The target is a nuclear transport factor 2 family protein from Streptacidiphilus.

Target sequence: MNTNTTEISRNVVEAYIEALSSGRIDDAKAMFAEDATWTLGGDLPMSGTWHGRKGIFEDFLGLAFGRLDATTVALNTTNLVAVGDTVVVEWTSDATARDGGHYHQQCAGFFIVRDGLIAAVREYFDTDHARRVLFAA

Starting nanobody, numbered sequentially along the chain: QVQLQESGGGLVQAGGSLRLSCAASGIDIILNIAAWYRQTPGKQRERIAIITIGGVTKYVDSVKGRFTISRDDAKNTMYLQMNSLIPEDTAVYYCNLAVYRLGKMEQFWGRGTQVTVSS

A model of the two together, with the target as the first chain:
Amino acid sequence: MNTNTTEISRNVVEAYIEALSSGRIDDAKAMFAEDATWTLGGDLPMSGTWHGRKGIFEDFLGLAFGRLDATTVALNTTNLVAVGDTVVVEWTSDATARDGGHYHQQCAGFFIVRDGLIAAVREYFDTDHARRVLFAA
Amino acid sequence: QVQLQESGGGLVQAGGSLRLSCAASGIDIILNIAAWYRQTPGKQRERIAIITIGGVTKYVDSVKGRFTISRDDAKNTMYLQMNSLIPEDTAVYYCNLAVYRLGKMEQFWGRGTQVTVSS
Repeated sequence: MNTNTTEISRNVVEAYIEALSSGRIDDAKAMFAEDATWTLGGDLPMSGTWHGRKGIFEDFLGLAFGRLDATTVALNTTNLVAVGDTVVVEWTSDATARDGGHYHQQCAGFFIVRDGLIAAVREYFDTDHARRVLFAA
Repeated sequence: QVQLQESGGGLVQAGGSLRLSCAASGIDIILNIAAWYRQTPGKQRERIAIITIGGVTKYVDSVKGRFTISRDDAKNTMYLQMNSLIPEDTAVYYCNLAVYRLGKMEQFWGRGTQVTVSS
């Protein structure tokens, strides 16, 4: 594994993070492979594997933003480690839920990069918090 | 020290073609997001084409189908092929590389090259 592979992987994920944080969703989508997957761990209604740019950025994000006031969403990267094709990111997500509750989430994700594109993401966070704030009846 | 240098601008008749080049030193084009911008007097600089690290290209509607961004990693150079030029394409064209760290972006710019399309 050469240092160029690690640098490419880091830079692709960093570019994704900046584009998403700036609200440039089309730029963020361009960092992903067309058949990429995003897997959210746990047993929430939105948990599981989402396929393709459309599945990730329309369906998965649609469920999340549909329960949040998107204008209040703040994402803050707190750590990033890259080795080879794998980038591990820690970040926080803060937002106001549509019913007025405060959503404050601590997240970690494994980003797998192939051919300069994000091919897979495995995400983990506090599912109890998400269930209470976003999915309570 | 990072340096970007455009070349290939000039005067061309409407319907003509130009190829702009941007040579980079001190930074690798393949490791970063590369883009072309243009600016007409009195207006903000506009991103017209981008190529991602993974090779995905995107264009603004006004140039889509006419302009092509590409790169030559061995020469550390990126290009903008401009076909079917119209007078509205008259502008200063800038090459750009973006570097990202912890959600922040630092951009590097060339000095610009003038393209003038006569009717």

Every structure and effect described here comes from computer prediction, and none has been measured.

## Candidate 1

Q: In the binder's CDR1, Leu31 rests against target Glu7 and Ile8, and its backbone hydrogen-bonds to Asn11. Arg101, in CDR3, grazes target Glu14. What do L31Q and R101E do?

A: The candidate comes out far behind the starting design in the prediction, with no reliable pose. Glutamine may suit Ile8 poorly, and glutamate may repel Glu14.

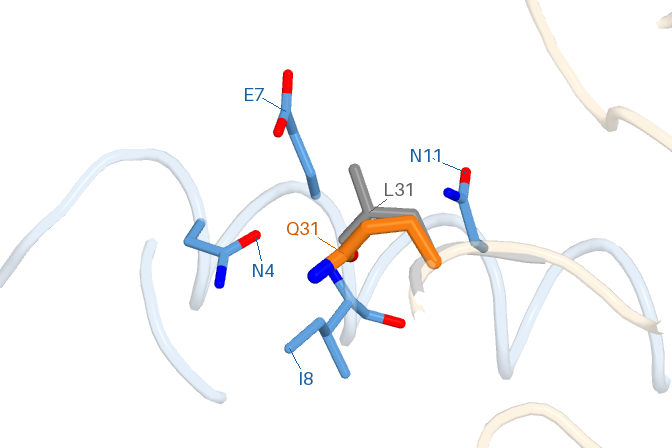
L31Q overlaid on the earlier pose near target Glu7, Ile8 and Asn11, with the old side chain gray, the new one orange and target residues blue. Here and below, any dashes link polar atoms that lie close in one sampled model; the discussion ignores those that don't recur across predictions.

## Candidate 2

Q: CDR3 Leu102 makes a backbone hydrogen bond to target Glu14, which Gly103 only brushes. What about L102F with G103L?

A: A weaker binder is expected. Phe102 keeps the bond, Leu103 bonds to Glu14 through its backbone and meets target Thr77 and Leu80, and binder Tyr100 hydrogen-bonds to target Glu18. These added contacts do not explain the loss.

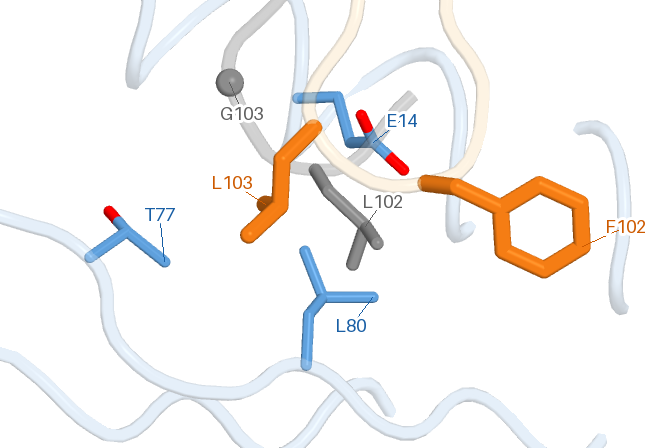
L102F and G103L near target Glu14, Thr77 and Leu80, with the old binder overlaid on the new pose.

## Candidate 3

Q: Gly54, in CDR2, bonds backbone to backbone with target Gly116, while Leu102 holds target Glu14. How do G54R and L102T fare?

A: They fall far behind in the prediction, and the pose is uncertain. Such a close backbone approach may leave no room for a side chain at 54.

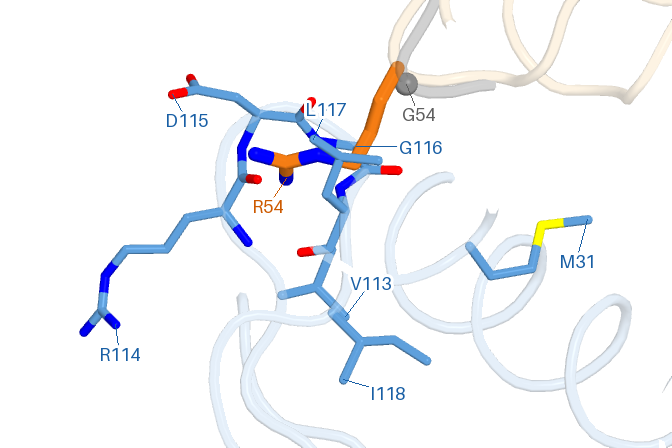
G54R overlaid on the earlier pose near target Asp115, Gly116 and Leu117.

## Candidate 4

Q: CDR2 Lys58 packs against target Asp26, bonds to its backbone and forms a salt bridge with Asp27. CDR3 Tyr100 covers target Glu14, Ala15 and Glu18. What follows from K58H and Y100H?

A: The prediction is about level, so the starting design stays. His58 only skims Asp26, His100 keeps the packing and hydrogen-bonds to Glu18, and binder Thr52 reaches target Ala30. Gains may offset losses, or the lysine may matter little.

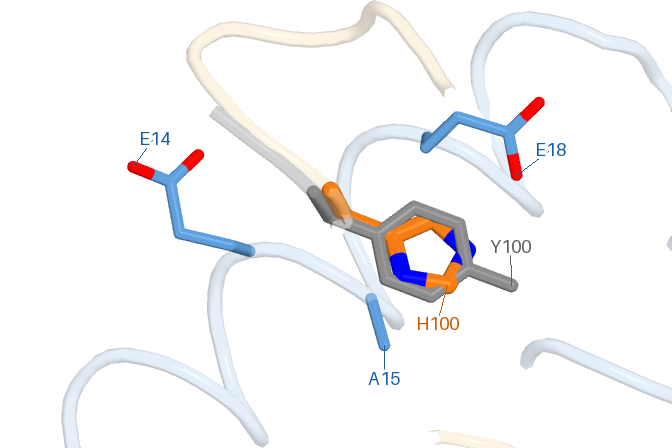
Y100H beside target Glu14, Ala15 and Glu18.

## Candidate 5

Q: In CDR2, Thr52 lies against target Met31, and Ile53 against target Asn11 and Val12. What do T52Y and I53L bring?

A: This is expected to be a much weaker binder, with no dependable pose. Tyrosine's hydroxyl or leucine's different branching may fit badly, but the two cannot be separated.

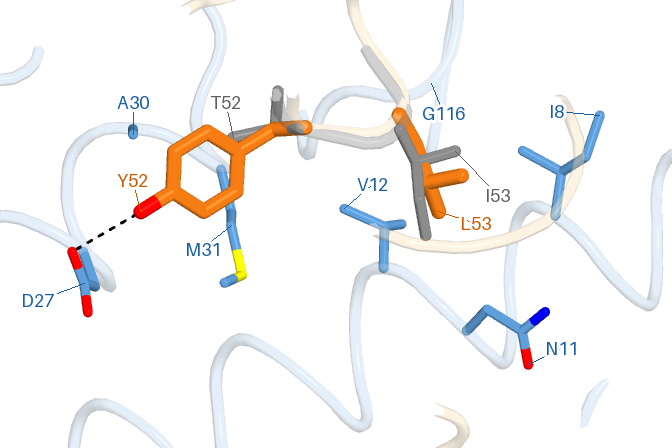
T52Y and I53L near target Asn11, Val12, Ala30 and Met31.

## Candidate 6

Q: Leu31 contacts target Glu7 and Ile8, and CDR3 Met105 lies against target Glu18. What happens with L31Y and M105W?

A: The pair lands far behind in the prediction, without a settled pose. Either large ring could crowd the target's helical surface.

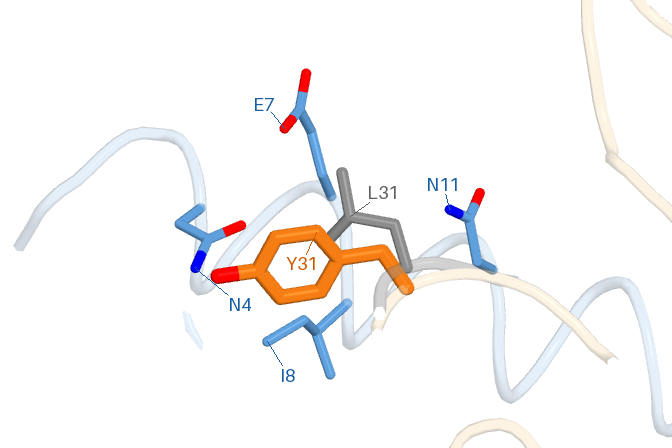
L31Y overlaid on the earlier pose near target Glu7, Ile8 and Asn11.

## Candidate 7

Q: Near Leu31 and its contact with target Ile8, CDR1 Ile33 meets target Ala15 and Met31. What about L31F with I33T?

A: Much weaker binding is expected, and no trustworthy pose emerges. Phenylalanine may be too bulky, while threonine offers less hydrophobic surface.

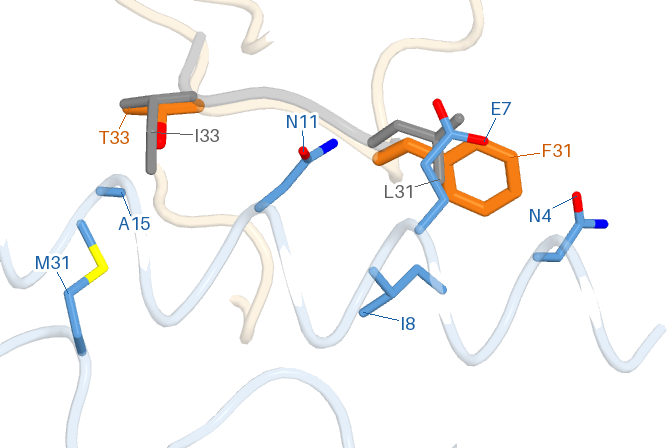
L31F and I33T near target Ile8, Asn11, Ala15 and Met31.

## Candidate 8

Q: Leu31 packs against target Glu7 and Ile8, and Leu102 bonds to target Glu14. How do the conservative mutations L31I and L102V fare?

A: They come out far behind in the prediction. The backbone bonds survive and binder Thr52 reaches target Ala30, but Ile31 loses Glu7. Both new residues branch next to the backbone, which may strain the loops, though the contacts hardly explain so large a drop.

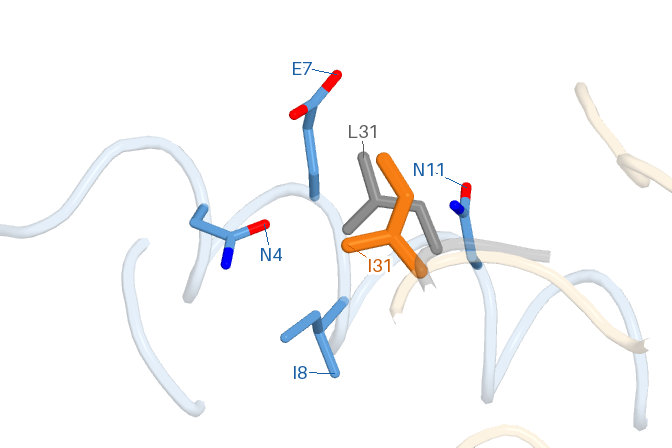
L31I beside target Glu7, Ile8 and Asn11.

## Candidate 9

Q: Tyr100 spans target Glu14, Ala15 and Glu18, with Leu102 also holding Glu14. What do Y100I and L102H do?

A: The candidate is expected to bind much more weakly, and its placement is uncertain. Since histidine kept the packing at 100, a flat ring may matter there, although His102 could also be responsible.

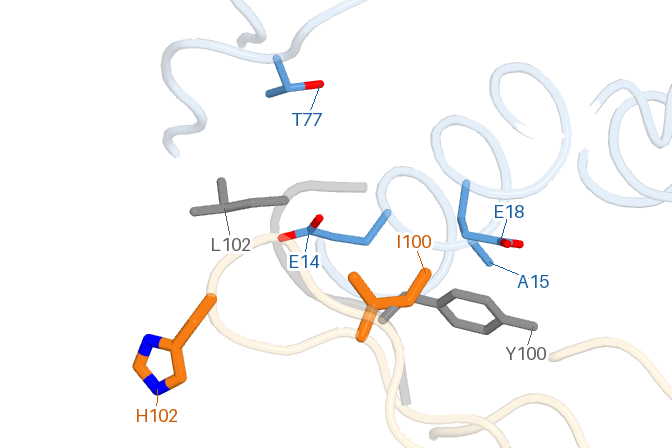
Y100I and L102H overlaid on the earlier pose near target Glu14, Ala15 and Glu18.

## Candidate 10

Q: Leu31 and Ile53 meet the same target helix, at Glu7 and Ile8 and at Asn11 and Val12 respectively. What follows from L31H and I53W?

A: The prediction puts them far behind, with no convincing pose. Rings may be too broad where these aliphatic side chains fit.

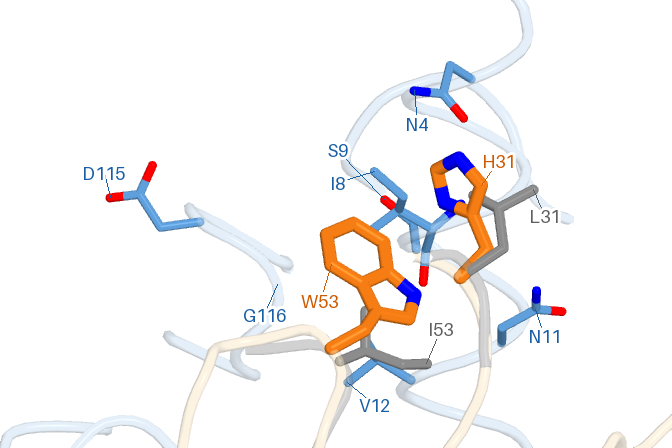
L31H and I53W overlaid on the earlier pose near target Ile8, Asn11 and Val12.

## Candidate 11

Q: Leu31 rests on target Glu7 and Ile8, while Gly103 brushes target Glu14. What about L31F with G103R?

A: Again a much weaker binder is expected, with no reliable pose. L31F is shared with candidate 7, which casts suspicion on it, but the CDR3 loop may also need glycine's flexibility.

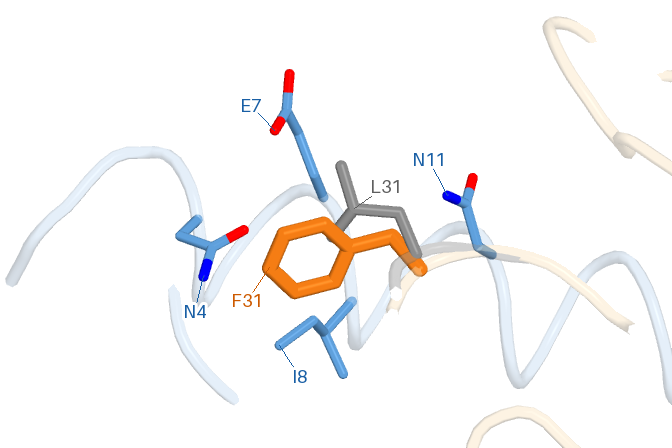
L31F overlaid on the earlier pose near target Glu7, Ile8 and Asn11.

## Candidate 12

Q: CDR1 Ile30 has no steady target contact, while Lys58 engages target Asp26 and Asp27. What do I30E and K58N bring?

A: This candidate comes out ahead in the prediction and becomes the best design so far. Glu30 grazes target Asn4, Asn58 skims target Asp26 and Ala30, and binder Thr52 packs against Ala30. The salt bridge appears dispensable, as exposed ones often are, but the contacts leave the gain largely unexplained.

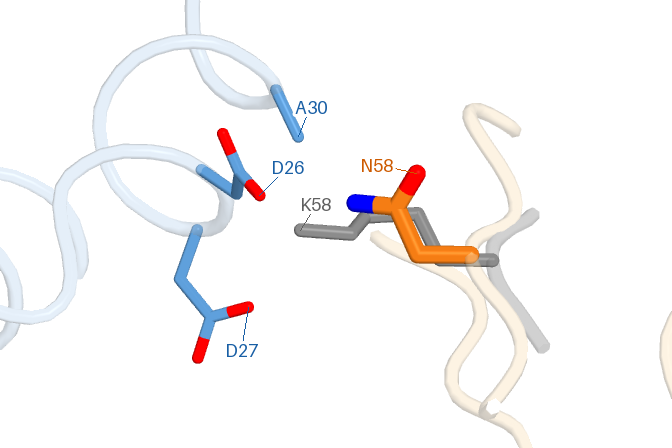
K58N near target Asp26, Asp27 and Ala30.

## Candidate 13

Q: With Glu30 and Asn58 carried forward, Glu30 grazes target Asn4, and CDR3 Gln107 has no lasting contact. How do E30R and Q107E fare?

A: They are expected to weaken binding. Arg30 still grazes Asn4 and Glu107 stays clear of the target, so the contacts offer no explanation.

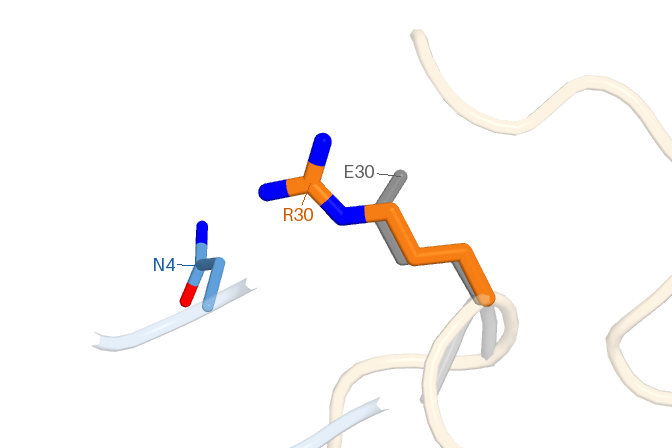
E30R near target Asn4.

## Candidate 14

Q: CDR2 Ile50 lightly touches target Asp27, as Gly103 does target Glu14 and Glu18. What happens with I50R and G103S?

A: The result trails far behind in the prediction, with no settled pose. Arginine could pair with Asp27 in principle, but may lack room, and losing Gly103 may distort CDR3.

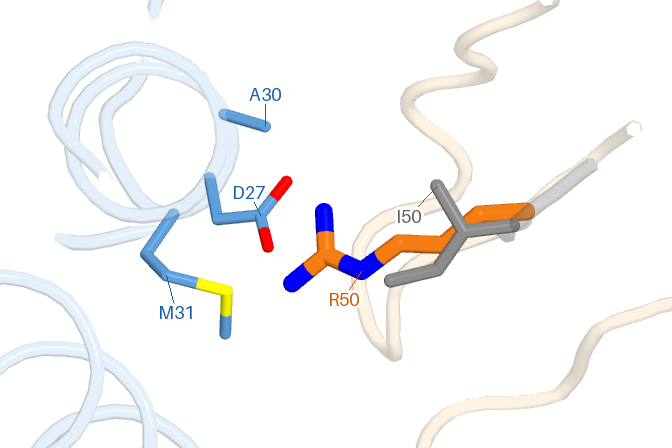
I50R near target Asp27, Ala30 and Met31.

## Candidate 15

Q: Glu30 sits at the edge by target Asn4, and Gly54 bonds to the backbone of target Gly116. What about E30Y with G54T?

A: A much weaker binder is predicted, and the pose is doubtful. Together with G54R, this suggests that position 54 needs glycine, though neither mutation is tested alone.

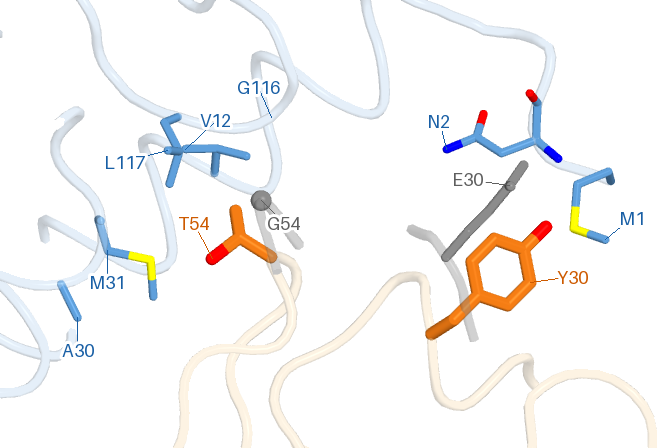
E30Y and G54T near target Asn2, Gly116 and Leu117.

## Candidate 16

Q: Thr52 packs against target Ala30 and Met31, and Asn58 skims target Asp26 and Ala30. What do T52F and N58I do?

A: This is expected to be a stronger binder, and it becomes the best design so far. Phe52 covers target Asp27, Ala30 and Met31, and Ile58 packs against Asp26, while binder Ile33 loosens from target Ala15 and Met31. Added hydrophobic packing probably outweighs that loss. A ring can evidently fit at 52, so candidate 5 may have suffered from the hydroxyl or from I53L.

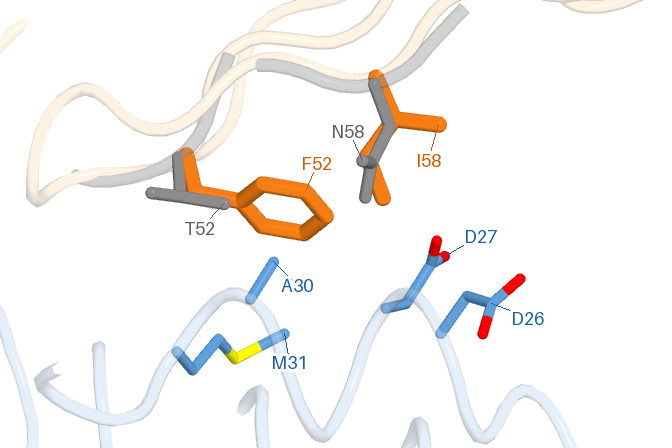
T52F and N58I beside target Asp26, Asp27, Ala30 and Met31.

## Candidate 17

Q: With Phe52 and Ile58 retained, Ile33 only brushes target Ala15 and Met31, and Leu31 still meets target Glu7 and Ile8. What follows from L31M and I33E?

A: They come out far behind in the prediction. Binder Met31 keeps the backbone bond to target Asn11 and the Glu7 contact, but trades Ile8 for Asn4. Glu33 packs against Ala15. Losing Ile8 and placing a charge on a nonpolar patch are both plausible costs.

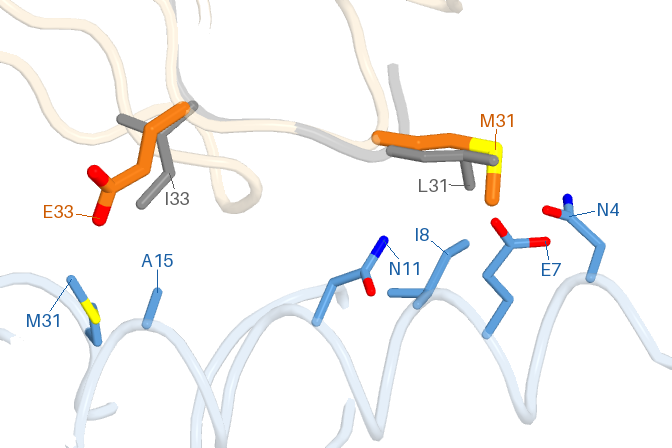
L31M and I33E near target Asn4, Glu7, Ile8 and Ala15.

## Candidate 18

Q: CDR2 Val56 rests on target Ala30, while CDR3 Val99 has no steady contact. How do V56T and V99K fare?

A: The candidate comes out ahead in the prediction and becomes the best design so far. Thr56 keeps the packing and hydrogen-bonds to Ala30's backbone, and Lys99 grazes target Glu7 and Asn11. Binder Ile58 now meets Ala30, while Arg101 packs against target Arg10 and hydrogen-bonds to Asn11. Threonine's hydroxyl on a valine-like shape may help, as may lysine's charge near Glu7.

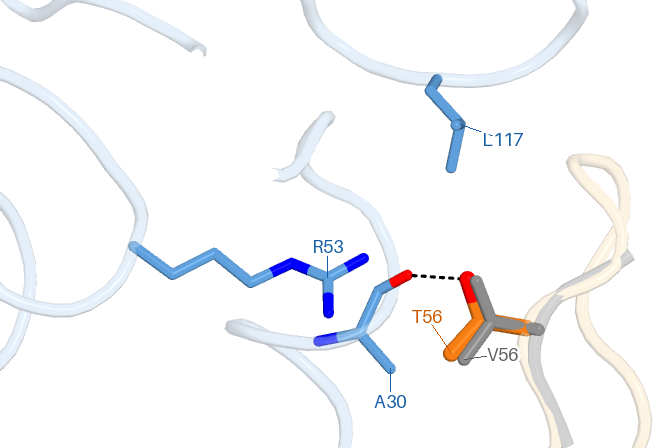
V56T near target Ala30, Arg53 and Leu117.

## What the predictions favor

The best design overall is candidate 18, carrying I30E, T52F, V56T, K58I and V99K. It comes out far ahead of the start in the prediction, with a confidently modelled interface.

Final sequence: QVQLQESGGGLVQAGGSLRLSCAASGIDIELNIAAWYRQTPGKQRERIAIIFIGGTTIYVDSVKGRFTISRDDAKNTMYLQMNSLIPEDTAVYYCNLAKYRLGKMEQFWGRGTQVTVSS

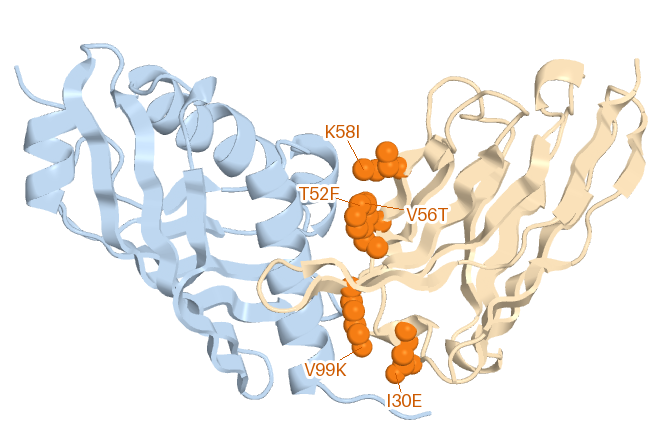
The final complex, with the target pale blue, the binder pale orange and side chains that differ from the start as orange spheres.

Because mutations come in pairs, preferences at single positions remain inferences. Along the target helix from Glu7 to Glu18, the predictions favor aliphatic Leu31 and Ile53, a flat ring at 100, and Leu102 with its backbone bond to Glu14. Positive Arg101 forms salt bridges with target Glu7 and Glu14, despite nearby Arg10.

Across target Asp26 to Met31, they favor hydrophobic Phe52 and Ile58, with a small hydrogen-bonding threonine at 56. Framework Arg47 supplies a salt bridge to Asp27, though it lies near target Arg24. Binder Gly54 fits against the backbone of target Gly116.

The predictions argue against replacing Leu31, Ile53 or Leu102, even conservatively, against side chains at Gly54 or Gly103, and against polar residues at 33 or acid at 101.